Engineer: The target is a winged helix-turn-helix domain-containing protein from unclassified Nocardioides, possibly just one domain of it: MIEVQDIRLDPVSRRTWRGSKEVVLSRKEFDLVQALMERAGRVVSRDELMREVWHTTFWTSSKTIDVHLGWVRRKLGDDSRHPRLITTIRGEGLRFETEDHSN

The starting binder is a nanobody, numbered sequentially rather than by an antibody scheme: QVQLQESGGGLVQPGGSLRLSCAASGRISSTYMMSWFRQAPGKEREFVAVATEGGEFTFYADSVQGRFTVSRDDAKNTVYLQMNSLKPEDTAVYYCAIIDRDSLIDDPAYWGQGTQVTVSS

The two are predicted to dock like this:
């Protein structure tokens, strides 16, 4: 069981919750969230995410991650413009925030 | 089988605009993405833009961000690419593609035959 903020993720059962409410993630969405939560507070490069989630070092675009991030944000109730959970660091990667820094 | 038919290519001056269309026919999963790729002579085919189902999310290659707009008409199984502020570097064969939801963007399930876009003075 991994827990960051009010998100809980169980790698064994492959289940995810926000607070008390279960959130159903697709296989790749789950793997993306798990990889980020395991590295919470650190910027994870798109190259690392492609290796960890899609198991590949051969791609021409990292937009696969952006597509799945869009779906993840919607399902977790995160706002891409003012994210509380997953922040995009332009030119570097993604970070799962360890604290909600919004007001 | 799924068939993709692109249209709207042509010759245009730098700074001009073109609108590409791609109609999909055949049996298509409801969870697919529709995308555009391009290939210039002597270069590898590269990603241009993608629209998720219903057009909920759109994403662009950095080289076209702000100039190109992808959109979908799901009732017609058609994807569009509005190309503005065209540059000679945009000269390529443009391909429509269908990508399964869980697949890599770089690994489409179906490809169109391509339409030529030439940006020349």
């Amino acid at each position: 069981m991994i827990e960051v903020q009010d998100i809980r993720l169980d790698p064994v059962s492959r289940r995810t919750w926000r607070g008390s409410k279960e959130v159903v993630l697709s296989r790749k969405e789950f793997d993306l969230v798990q990889a980020l939560m395991e590295r919470a507070g650190r910027v994870v490069s798109r190259d690392e995410l492609m290796r960890e989630v899609w198991h590949t070092t051969f791609w021409t675009s990292s937009k696969t991650i952006d597509v799945h991030l869009g779906w993840v944000r919607r399902k977790l109730g995160d706002d891409s413009r003012h994210p509380r959970l997953i922040t995009t660091i332009r030119g570097e990667g993604l970070r799962f925030e360890t604290e909600d820094h919004s007001n | 089988q799924v068939q993709l038919q692109e249209s709207g290519g042509g010759l245009v001056q730098p700074g001009g605009s073109l609108r590409l269309s791609c109609a999909a026919s055949g049996r298509i999963s409801s969870t697919y993405m529709m995308s555009w790729f391009r290939q210039a002579p002597g270069k590898e085919r590269e990603f241009v833009a993608v629209a998720t189902e219903g057009g909920e999310f759109t994403f662009y290659a950095d080289s076209v961000q702000g100039r190109f707009t992808v959109s979908r008409d799901d009732a017609k199984n058609t994807v569009y690419l509005q190309m503005n502020s065209l540059k000679p570097e945009d000269t390529a064969v443009y391909y429509c593609a269908i990508i399964d939801r869980d697949s890599l963007i770089d690994d489409p399930a179906y490809w169109g035959q391509g339409t030529q876009v030439t940006v020349s003075s």

Where does it sit?

Analyst: On a mostly helical surface that includes target W54, K63, T64, V67, W71 and R74, beside a loop carrying S61. The structures and binding changes here are model predictions, not observations. Each trial is compared with the parent, the best design so far.

Engineer: Is the I105N variant, in CDR3, a weaker or stronger partner?

Analyst: Much weaker, it is predicted. Binder I105 rests against target K63 and T64, with a backbone hydrogen bond to T64. Asparagine leaves no reliable pose, suggesting this spot needs a nonpolar side chain.

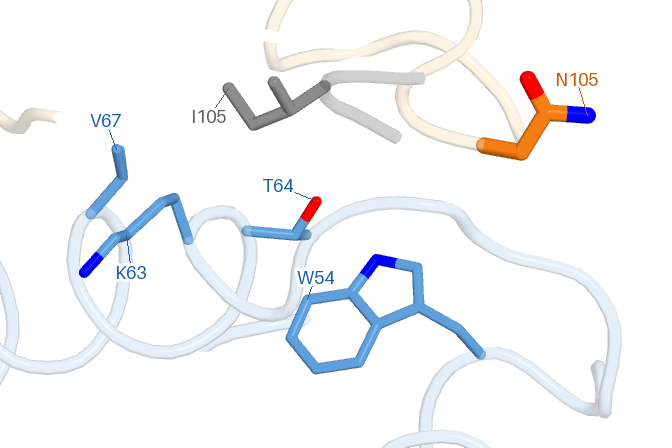
I105N on the parent's pose near target W54, K63, T64 and V67, with the old side chain gray, the new orange and the target blue. Dashes in these pictures mark polar contacts in a single prediction; the text goes by what most predictions agree on, which may be fewer bonds.

Engineer: State whether F59L/D102T is favourable for binding.

Analyst: Unfavourable, as modelled. In CDR2, F59 covers target D66 and V67, while CDR3's D102 only grazes the target. The variant's placement is uncertain. Losing the ring may matter, but the edits come together.

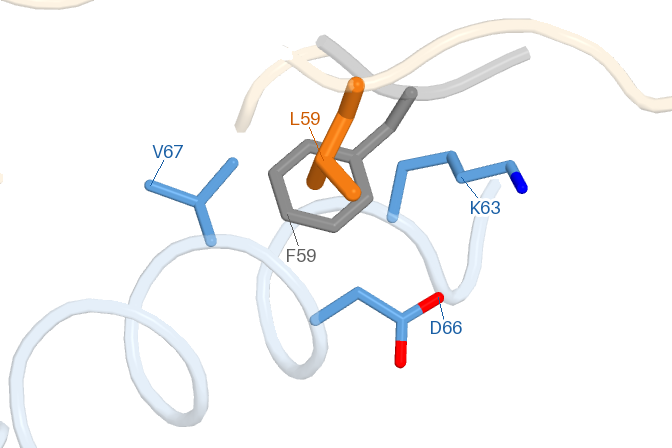
F59L beside target K63, D66 and V67.

Engineer: Claim: the E56W/R101F variant and the parent bind about equally. True or false?

Analyst: False; its computed binding is far worse. CDR2's E56 forms a salt bridge with target R74, and CDR3's R101 forms one with target E29. Bulky aromatics can make neither, and no dependable pose emerges. Charge, size or both could be responsible.

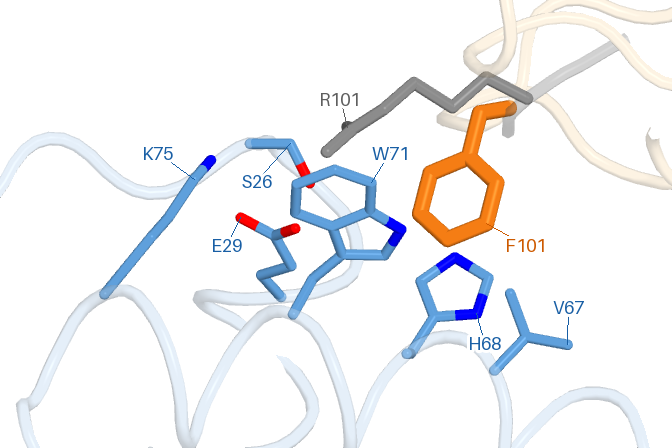
R101F among target S26, E29, V67, H68, W71 and K75.

Engineer: Does T31I/E56A weaken the interaction?

Analyst: Yes, greatly, in the prediction, and the pose becomes doubtful. T31 in CDR1 has no lasting contact, while alanine removes the E56 bridge to target R74. That bridge may help this parent, though T31I could also contribute.

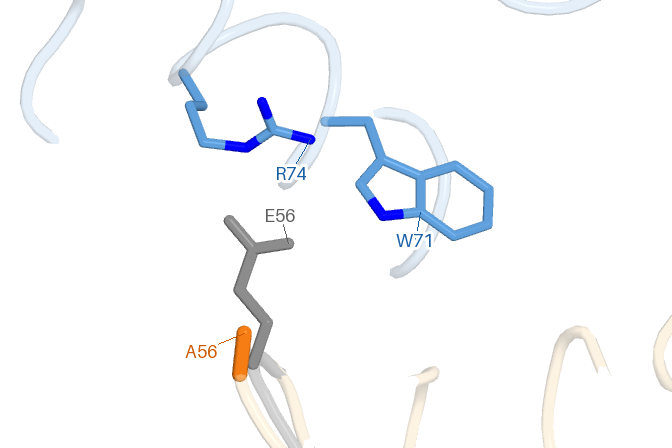
E56A on the parent's pose, near target W71 and R74.

Engineer: What happens to binding with T52I, in CDR2?

Analyst: It is expected to improve, so this becomes the parent. Both side chains touch target W71, and the more hydrophobic isoleucine may suit its ring. Neighbours shift too: binder V50 gains target V67 and W71, and F57 reaches K75. Binder M33 leaves V67 and E56 loses R74, so that bridge looks dispensable here.

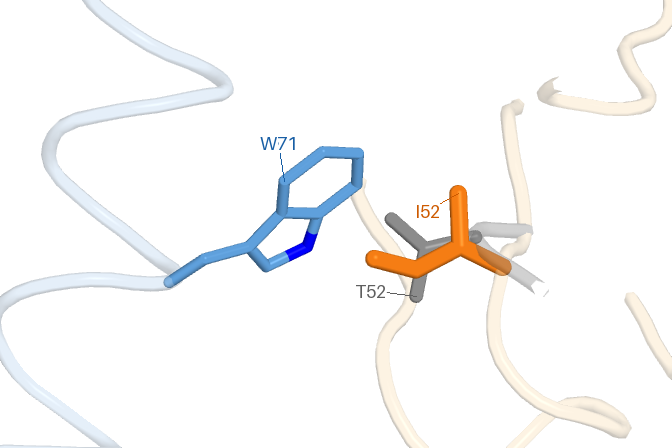
T52I beside target W71, with the old binder laid onto the new pose.

Engineer: Is I52T/D100L/L104A a gain or a loss?

Analyst: A predicted loss. With threonine back, the new V50 contacts and F57's touch on K75 go, and the E56 bridge returns. In CDR3, position 100 stays out of steady contact, while L104 lies against target W54 and T64, which alanine hardly reaches. Either the reversion or the shorter side chain could explain it.

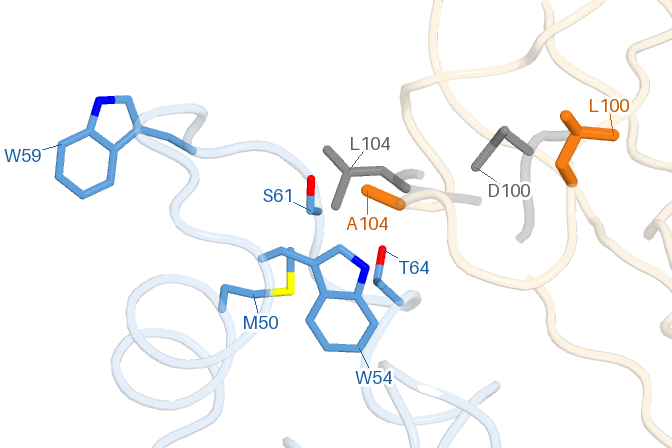
L104A and D100L, with target M50, W54, W59, S61 and T64.

Engineer: Is the I52T/R101E/S103G variant a weaker or stronger partner?

Analyst: Stronger, by the prediction, and all three edits carry forward. T52 still meets target W71. R101 gives up its bridge to target E29 but also its closeness to the positive K75; glutamate merely brushes S26, R27, K28 and H68. G103, in CDR3, skims W54 and T64. Binder F59 gains W71 and I105 gains H68. Less repulsion or a more flexible loop might help, but no edit is isolated.

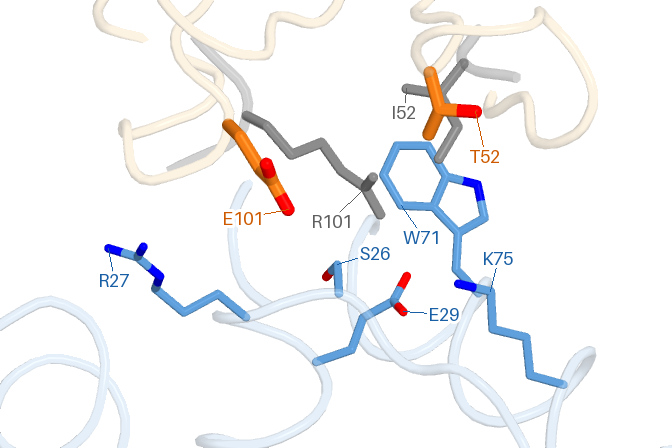
R101E and I52T, with target S26, R27, E29, W71 and K75.

Engineer: Is F57L/F59I favourable or unfavourable?

Analyst: Strongly unfavourable, as computed. In CDR2, F57 lies along target W71, R74 and K75, and F59 spans D66, V67 and W71. With smaller aliphatic side chains the binder finds no convincing position, perhaps because at least one ring is needed.

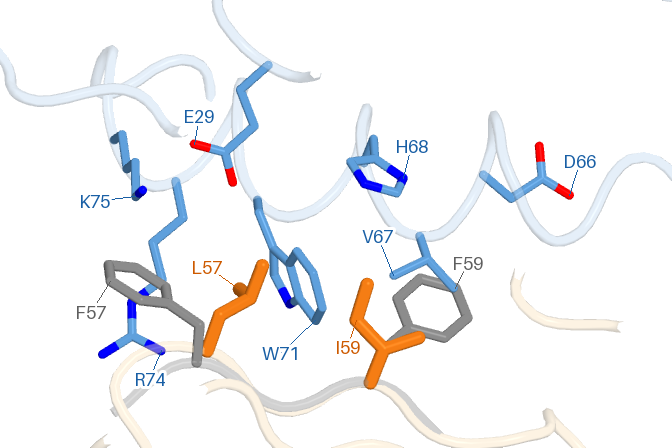
F57L and F59I on the parent's pose, with target E29, D66, V67, H68, W71, R74 and K75.

Engineer: Claim: T58M/L104Y/I105L binds about as well as the parent. True or false?

Analyst: False; it is predicted to bind far worse, with no trustworthy pose. CDR2's T58 makes a backbone hydrogen bond to target W71, L104 touches W54, and I105 fits against K63, T64, V67 and H68. All three replacements change shape at contact points, so any might spoil the fit.

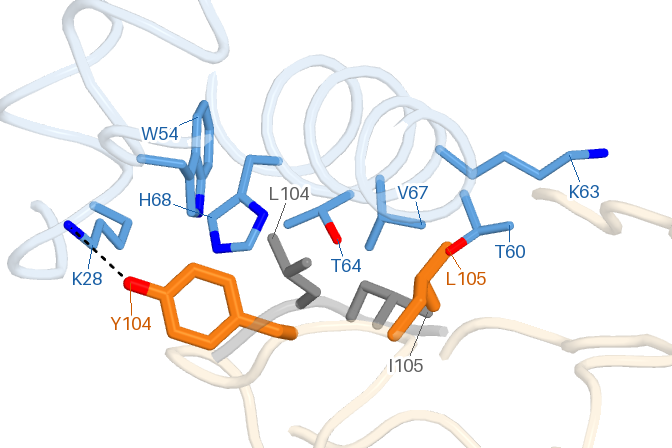
I105L and L104Y, with target K28, W54, T60, K63, T64, V67 and H68.

Engineer: Does T31S weaken the interaction?

Analyst: No, the modelled interaction is essentially unaffected. Neither residue holds a contact with the target, so the methyl group probably matters little. The parent keeps T31.

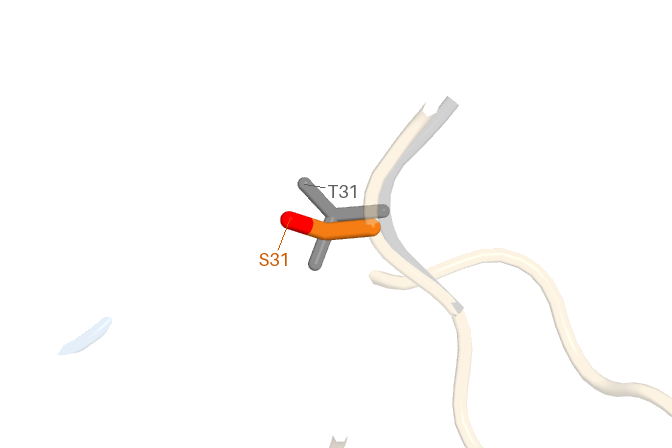
T31S, with no target residue near enough to draw.

Engineer: What happens with L104D?

Analyst: Predicted binding gets much weaker, and the pose is unresolved. Leucine gives target W54 a hydrophobic partner. Aspartate is shorter and charged, and is probably costly to bury against that ring.

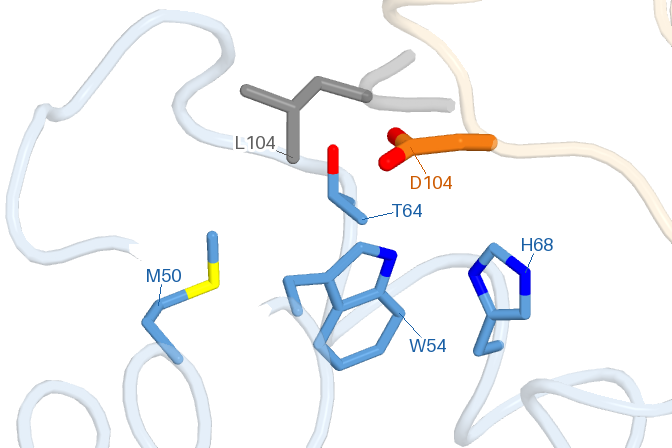
L104D near target M50, W54, T64 and H68.

Engineer: Is F59L alone a gain or a loss?

Analyst: A large computed loss, with no settled pose. This isolates the ring that covers target D66, V67 and W71. Leucine is also hydrophobic, so the broad, flat shape of phenylalanine seems to be what counts.

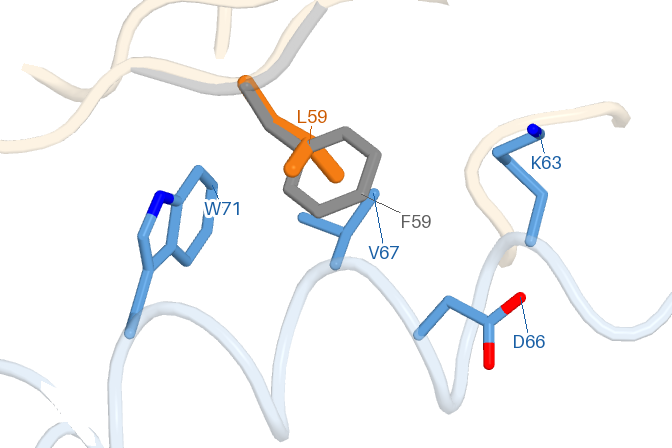
F59L on the parent's pose, with target K63, D66, V67 and W71.

Engineer: Is T31N/L104D a weaker or stronger partner?

Analyst: Far weaker in the model, again without a credible pose. T31 has no steady contact to lose, and replacing the leucine beside target W54 is very damaging by itself. T31N offers no evident rescue.

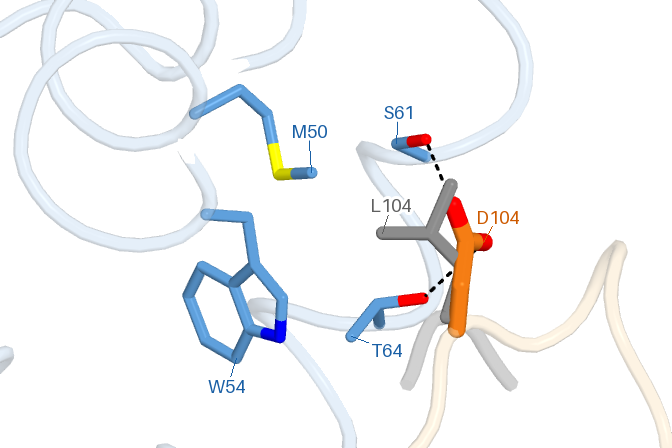
L104D with target M50, W54, S61 and T64.

Engineer: State whether D106Y, in CDR3, is favourable.

Analyst: It is predicted to be very unfavourable. D106 hydrogen-bonds to target S61 in the loop, and with tyrosine the binder cannot be placed reliably. The large ring probably cannot reproduce that short polar link.

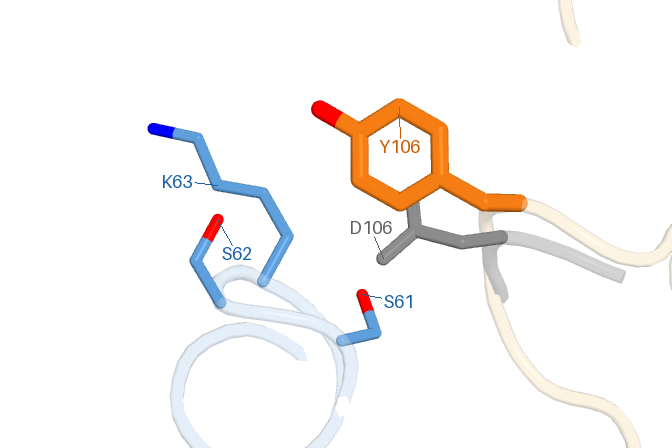
D106Y beside target S61, S62 and K63.

Engineer: Claim: F57Q/D102R and the parent bind about equally. True or false?

Analyst: False; the variant is expected to bind better and becomes the parent. Q57 keeps target W71 and K75 but lets go of R74. D102 has contacts with target R27 and K28, including a salt bridge to R27, whereas arginine only skirts K28 and W54. Binder I105 also loses H68. These losses don't explain the gain, and neither edit can be credited alone.

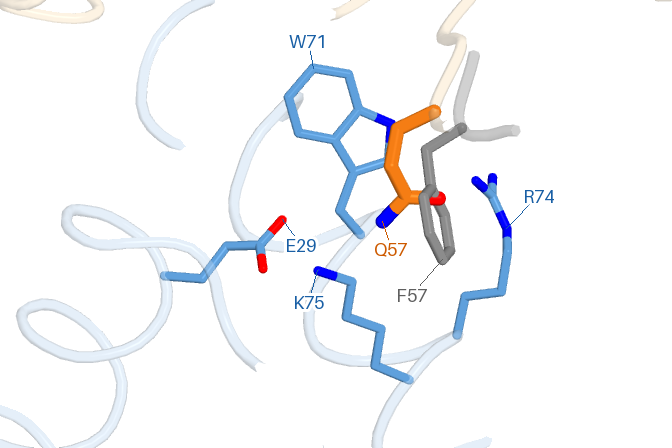
F57Q with target E29, W71, R74 and K75.

Engineer: Does Q57F/G103S weaken the interaction?

Analyst: Yes, sharply, as modelled. F57 regains target R74 alongside W71 and K75, while S103 loses glycine's faint contact with W54, T64 and H68. The contacts say little about so large a drop. Glutamine may suit the charged surroundings, or glycine may permit a useful loop shape.

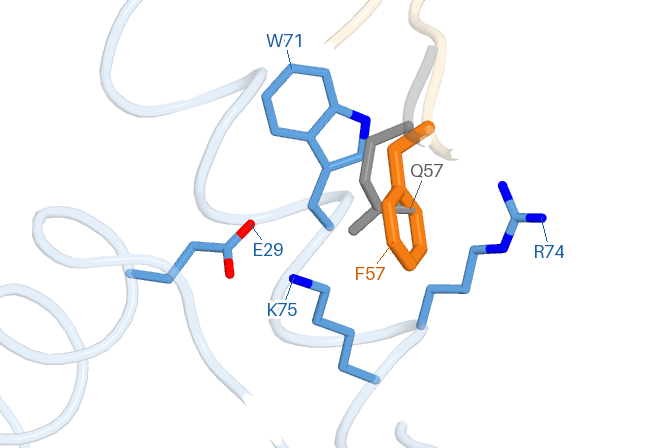
Q57F with target E29, W71, R74 and K75.

Engineer: Which design is best overall?

Analyst: The one carrying F57Q/R101E/D102R/S103G relative to the start, with T52 restored. It is predicted to bind far better than the starting nanobody, and its modelled interface is well defined: QVQLQESGGGLVQPGGSLRLSCAASGRISSTYMMSWFRQAPGKEREFVAVATEGGEQTFYADSVQGRFTVSRDDAKNTVYLQMNSLKPEDTAVYYCAIIDERGLIDDPAYWGQGTQVTVSS

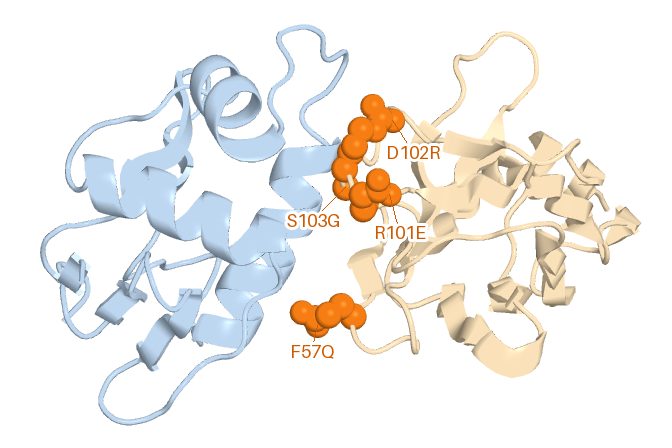
The final complex, with the target pale blue, the binder pale orange and side chains that differ from the start as orange spheres.

Engineer: So what does this target want from a binder?

Analyst: The predictions favor close cover of target V67 and W71. Binder F59 and V50 touch both, while M33, T52 and Q57 add to W71, and T58 makes backbone hydrogen bonds to W71 and R74. Framework F47 meets target K63. In CDR3 they favor hydrophobic L104 against W54, branched I105 against K63, T64 and V67, and small, polar D106 bonding to S61.

They also favor Q57, E101, R102 and G103, though only as tested in combinations. Binder position 31 tolerates serine, and the starting salt bridges appear unnecessary. Avoid trading the ring at 59 for leucine, or putting a charge at 104, a polar side chain at 105 or a bulky one at 106.